Reshaping a nanobody against a lipocalin-like protein

The starting design was a 114-residue nanobody that rested all three binding loops (CDRs) and part of its framework against the strands and loops of a lipocalin-like domain-containing protein from a Saprospiraceae bacterium. All structures and binding effects described here were predicted by computer, and none was measured in a laboratory.

Target sequence: MRIVVLCLFVLTLVSCNRDPHVSSAMVVGAWEVVSAERNGKETETLNGAYFEFGDNGTMTSNYLGEDETSLFSVNDAMIKQVRPDQSEIDFKVEKMIPDTMILATSIQTIPFRFVMRKINSEHEAN

Starting nanobody: DVQLQESGGGLVQAGGSLRLSCAASGSISSFLIVGWWRQAPGKEREFVARITKGGSILLADSVKGRFTISIDSAENTLALQMNRLKPEDTAVYYCFAQRGGTYWGQGTQVTVSS

A model of the two together, with the target as the first chain:
């Protein structure tokens, strides 16, 4: 008679792999906003938005309405923006694959979510 | 240093067509994103269309199926073909180009009469 403790084999219930691996090299480049949500609802007001992350630690974007150059850093699955007025905005990287990045943030308690696609200068192989 | 100049605006009957052009003083293909915004009297400016250096196109929902955006590299121009125009398309149309910031044209008036 064998009492097999098979219940222990399910102890490998590891945490969900929800946080992508993100390095600054993956973030560097120009990104177009394909779609956005404001307060959980899709919006067109961000259709003209872009993000440009430089390899010199600067970013340029108009997502707040006007063009602004600021500093950024990448740590874990987070991008930290430091604006010229020294205020900080944290973006959680919810998805990162070569041509797609999804960012989530909160601005004055309003959640925003950006679905972005990398702008490829050689996509059409000119 | 970049200068953008729109042309092709005017008065058109509802259901008609117009083609807007935007000429750039520098190479238009050097920008990451080029496109069009519009502003009607008493309203906030509204996104219309853009095309990226890689050829990706985005149109506002209100103009999908009616407007077409393109770049003519030989003429160094951005174009907006506007078909089946409606009175609500009446606005000043602004060309924009983006590379480390945004450059704007002076605008061209489009008026659609019913």

Residues are numbered sequentially along each chain, without an antibody numbering scheme. In CDR1, L32 and I33 lay against the target's A30, E52 and I119. CDR2 gathered around the target's E32, CDR3 reached its Y50, E52 and D67, and the framework met its E44, N47 and G48. Every swap was made in the nanobody, and each trial was built on and compared with the best design so far, called the reference.

Trial 1 combined L32Y with R50K. The leucine had touched the target's A30 and E52, while the arginine, in CDR2, formed a salt bridge with its E32. Together the swaps were predicted to improve binding greatly, and the variant became the reference. The larger tyrosine also reached the target's I119, and the lysine kept the salt bridge while adding hydrogen bonds to the backbone of target V33 and N47. Either gain could have helped.

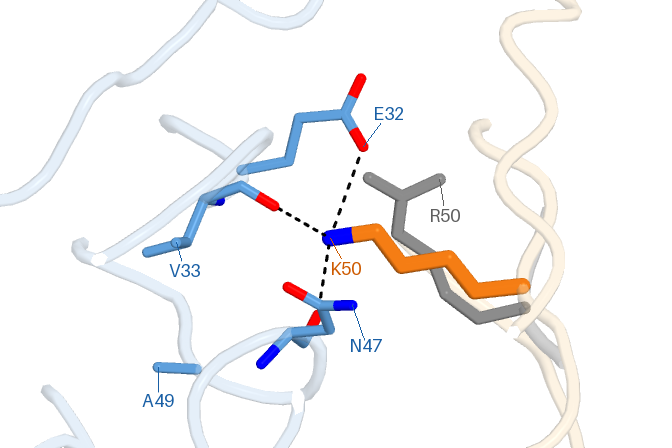
R50K beside target E32, V33 and N47, with the old side chain gray, the new one orange and target residues blue. Here and below, any dashes link polar atoms that lie close in one sampled model; the text follows the consensus of the predictions, so the two can differ.

Trial 2 made Q98A in CDR3, where the glutamine hydrogen-bonded to the backbone of target G48 and leaned on target Y50. The variant was a much poorer predicted binder and could not be placed reliably on the target. Alanine is short and has no amide, so it probably gave up an anchoring hydrogen bond.

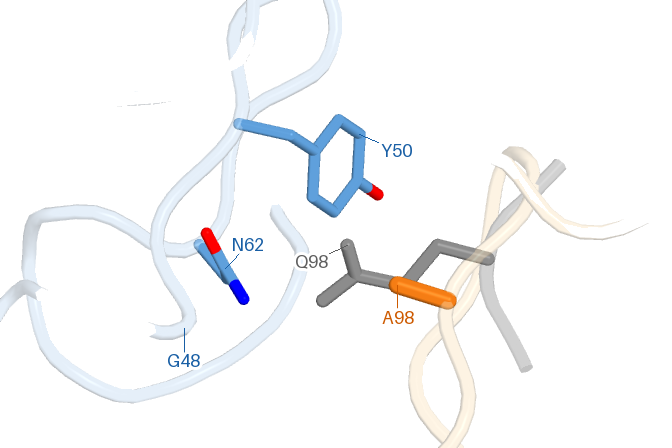
Q98A with target G48, Y50 and N62.

Trial 3 paired Q98A, again removing the glutamine beside target G48 and Y50, with T52N in CDR2, whose threonine lay against target E32 and I119. Predicted binding was strongly impaired. The asparagine gained a hydrogen bond to target E32, but the alanine made none to G48, and neighboring contacts rearranged. Since Q98A had been harmful alone, this said little about T52N.

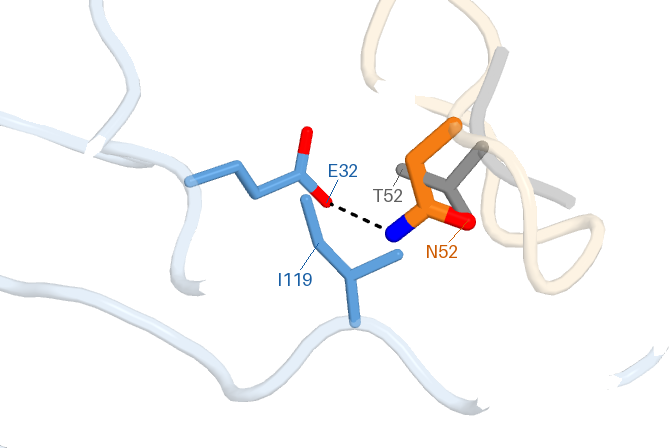
T52N with target E32 and I119.

Trial 4 introduced Y32K and K53R. The tyrosine covered target A30, E52 and I119, and the CDR2 lysine touched target S121 and E124. This pair was predicted to impair binding severely, leaving no dependable pose. Trading a broad ring for a flexible, charged chain may have cost packing, though the arginine could also have contributed.

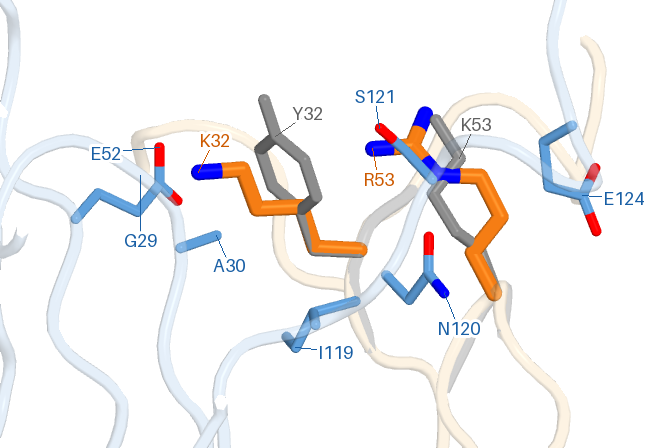
Y32K and K53R overlaid on the reference pose, near target A30, E52, I119, S121 and E124.

In trial 5, S56D replaced a CDR2 serine that hydrogen-bonded to target E32 and R117. The result was a better predicted binder and took over as the reference. The aspartate packed against R117 and formed a salt bridge with it, which apparently outweighed having a negative charge close to E32.

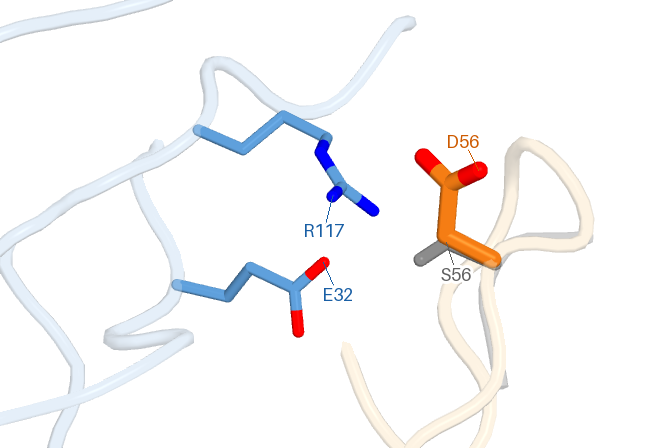
S56D with target E32 and R117.

Trial 6 tried T52M and L58S, both in CDR2. The threonine sat against target E32 and I119, and the leucine against target N47. A much poorer predicted binder emerged, with no trustworthy placement. Methionine may have been too long for its site, or serine too small to replace the leucine's packing.

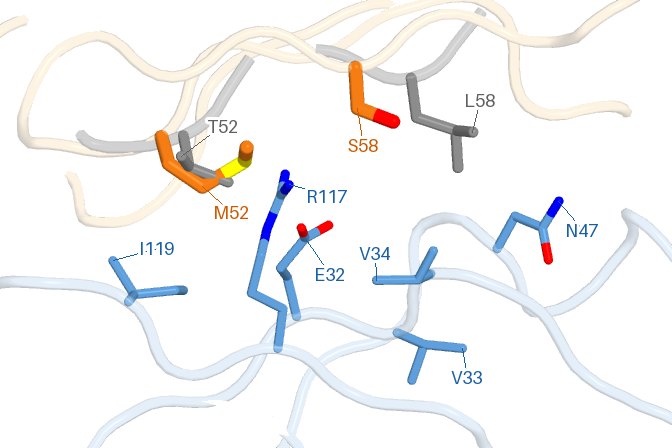
T52M and L58S with target E32, V34, N47 and I119.

Trial 7 tested Y32S alone, removing the ring that spanned target A30, E52 and I119. The swap was predicted to impair binding heavily, and the pose became uncertain. Serine retains a hydroxyl but little bulk, suggesting that this position needed a large packing surface.

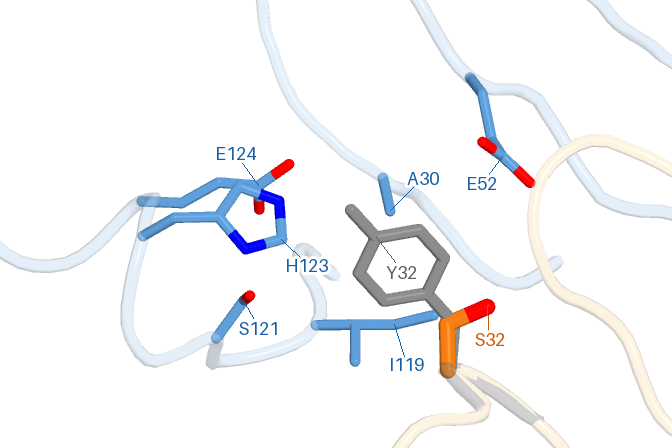
Y32S overlaid on the reference pose, near target A30, E52 and I119.

Trial 8 revisited Q98A in the reference that now carried D56, where the glutamine still engaged target G48 and Y50. Once more the variant was a far poorer predicted binder. The alanine touched target Y50 but lacked the hydrogen bond, the nanobody shifted, and its K50 lost the salt bridge to target E32. The glutamine thus seemed to hold the wider interface in register.

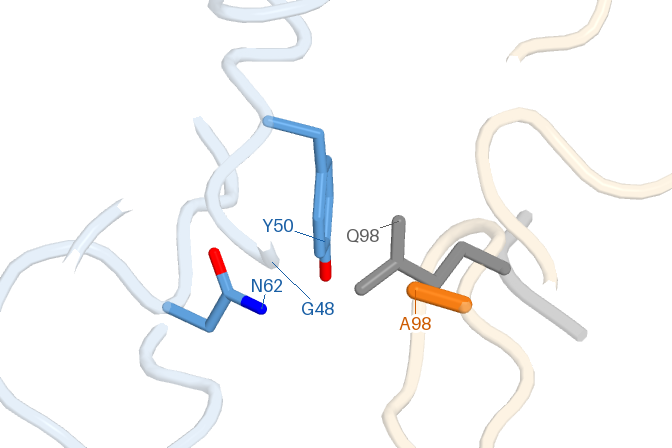
Q98A beside target G48, Y50 and N62.

Trial 9 made K50R, restoring the original residue where lysine bonded to target E32 and the backbone of V33 and N47. The reversal was predicted to impair binding sharply and gave no reliable pose. Both residues are positive, so shape probably mattered: lysine's compact tip may have fitted among the backbone oxygens better than arginine's broad one. This supported a role for R50K in the first trial's gain.

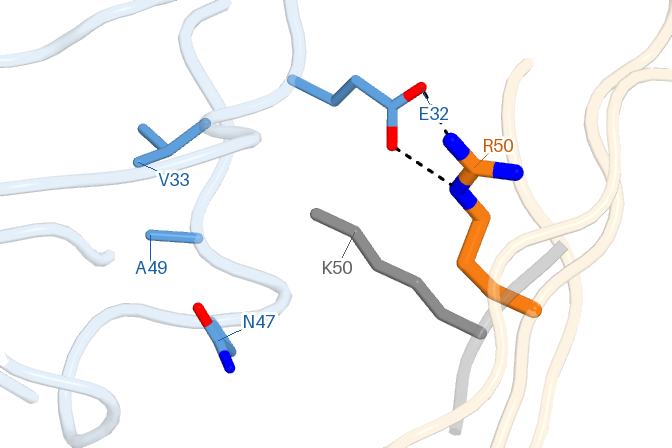
K50R with target E32, V33 and N47.

Trial 10 took T52N on its own, replacing the threonine next to target E32 and I119. It was predicted to improve binding and joined the reference. The asparagine preserved that packing and added a hydrogen bond to E32, the likely source of the gain. In trial 3, Q98A had probably masked a useful swap.

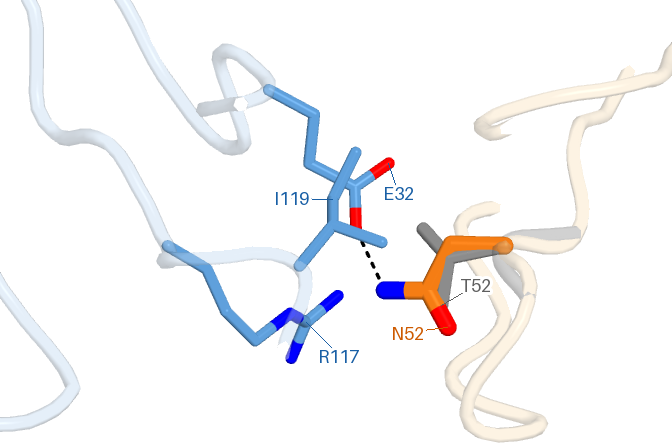
T52N beside target E32, R117 and I119.

Trial 11 combined N52Y with G101I. The asparagine bonded to target E32 and touched I119, while the CDR3 glycine made a backbone hydrogen bond to target Y50. This was a much poorer predicted binder, without a convincing pose. Both swaps added bulk at close contacts, and either could have caused crowding.

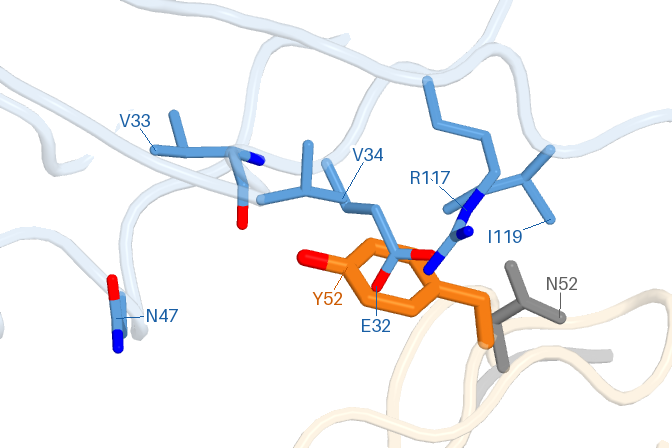
N52Y overlaid on the reference pose, near target E32, R117 and I119.

Trial 12 made I51G at a CDR2 position with no consistent target contact. The swap was predicted to impair binding. The glycine made no lasting contact either, so contacts did not explain the result. The isoleucine may have supported the loop from within.

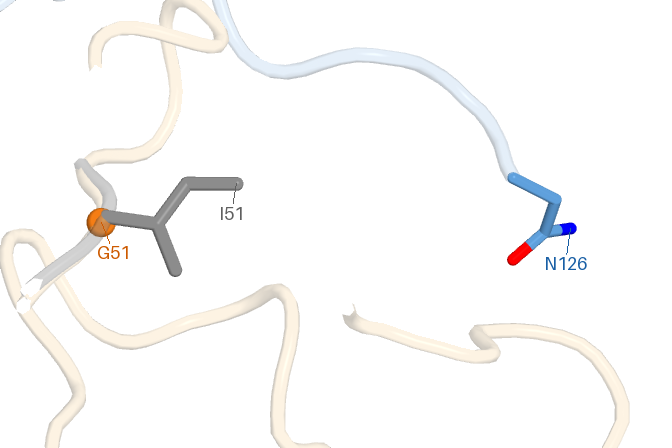
I51G with target N126.

Trial 13 brought together K50S and G55W. The lysine held target E32, V33 and N47, whereas the CDR2 glycine had no regular partner on the target. Predicted binding was badly impaired, and no clear pose was found. Serine lacks the lysine's charge and reach, although tryptophan might also have distorted the loop.

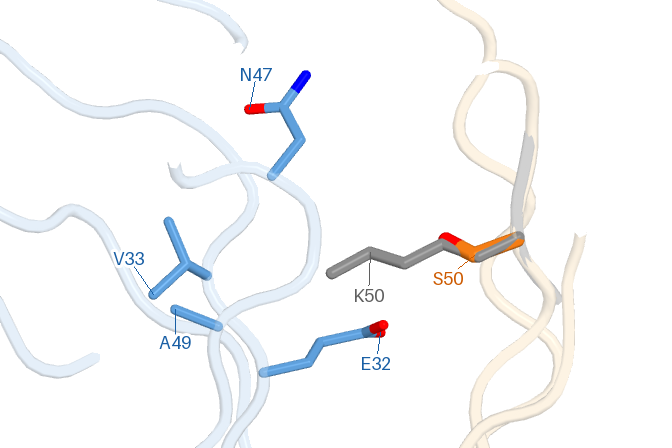
K50S overlaid on the reference pose, near target E32, V33 and N47.

In trial 14, I33N replaced the CDR1 isoleucine lying against target E32 and I119. The variant proved a far poorer predicted binder. The new asparagine still touched E32, but both it and the nanobody's N52 lost contact with I119. A polar amide probably suited this hydrophobic neighbor poorly.

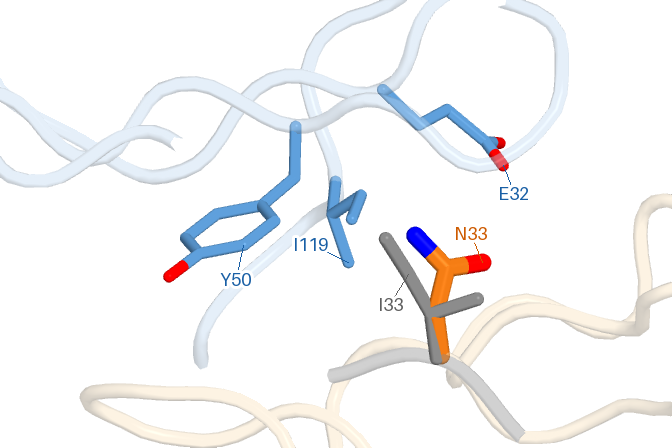
I33N with target E32, Y50 and I119.

Trial 15 paired G54N in CDR2 with R99W in CDR3. The glycine only grazed target H123 and E124, and the arginine only brushed target E52. The pair was predicted to impair binding greatly. The asparagine skimmed target K118, I119 and N120, and the tryptophan found no steady partner. Such faint contacts did not account for the loss, which may have involved loop shape.

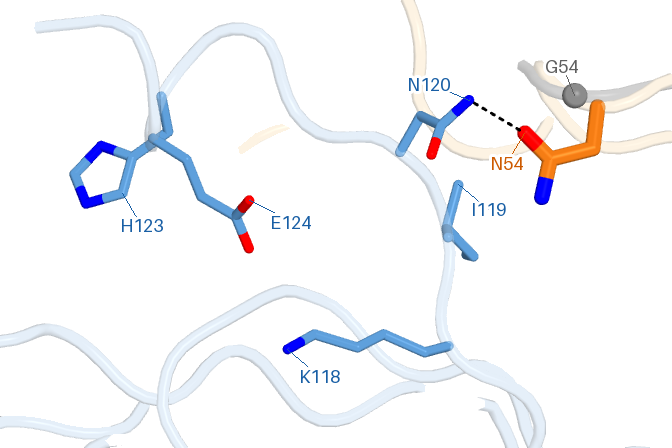
G54N with target K118, I119, N120, H123 and E124.

Trial 16 combined I33N and N52M. Both old residues packed against target E32 and I119, and the asparagine also hydrogen-bonded to E32. The outcome was a much poorer predicted binder whose position was unresolved. I33N had been damaging alone, so the methionine's share was unknown, though it could not have supplied the same hydrogen bond.

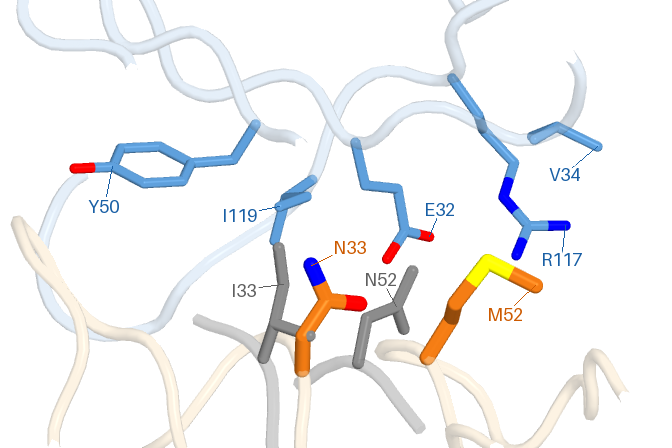
N52M and I33N with target E32, Y50, R117 and I119.

Trial 17 tried I33V and D56N. The isoleucine touched target E32 and I119, and the aspartate paired with target R117 while lying close to E32. Predicted binding was essentially unchanged, and the reference stayed. Valine no longer reached I119, although the nanobody's K53 now did, so losing that contact was not always costly. Asparagine still packed on R117, and relief from repulsion by E32 may have offset the missing salt bridge.

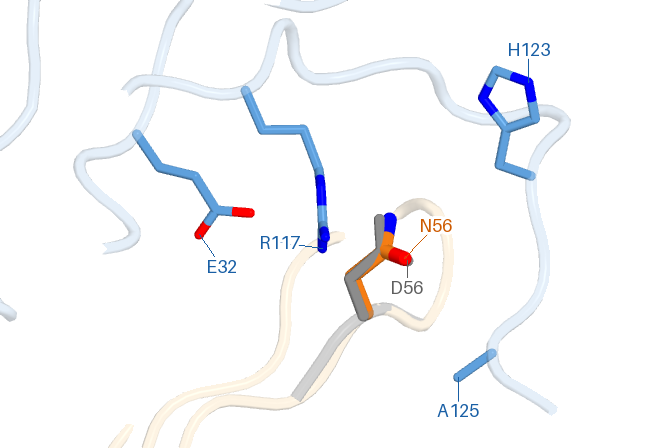
D56N with target E32 and R117.

The best design overall came from trial 10 and carried L32Y, R50K, T52N and S56D. It was a far better predicted binder than the start, with a confidently modelled interface.

Final nanobody: DVQLQESGGGLVQAGGSLRLSCAASGSISSFYIVGWWRQAPGKEREFVAKINKGGDILLADSVKGRFTISIDSAENTLALQMNRLKPEDTAVYYCFAQRGGTYWGQGTQVTVSS

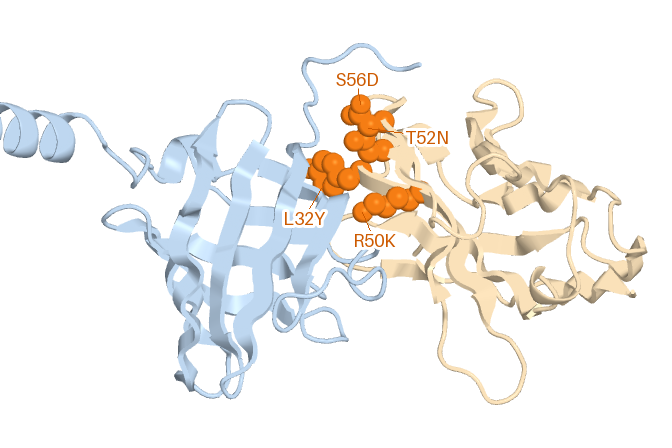
The final complex, with the target pale blue, the nanobody pale orange and side chains that differ from the start as orange spheres.

The predictions favored a binder organized around the target's E32, with lysine at nanobody position 50 for a salt bridge and backbone hydrogen bonds, and a compact asparagine at 52 for a further hydrogen bond. Beside these, they favored a large residue such as tyrosine at 32 over target A30, E52 and I119, and a hydrophobic one at 33. Aspartate at 56 suited target R117, though asparagine was tolerated alongside I33V. Glutamine at 98 appeared to anchor CDR3 on target G48 and Y50, while the loop's residues 100 to 102 hydrogen-bonded to target Y50, E52 and D67.

The predictions argued against serine at nanobody position 32, asparagine at 33, arginine at 50, glycine at 51 and alanine at 98. Bulky residues at 52 also fared poorly, as did replacements of the glycines at 54, 55 and 101, but these were tried only alongside other swaps.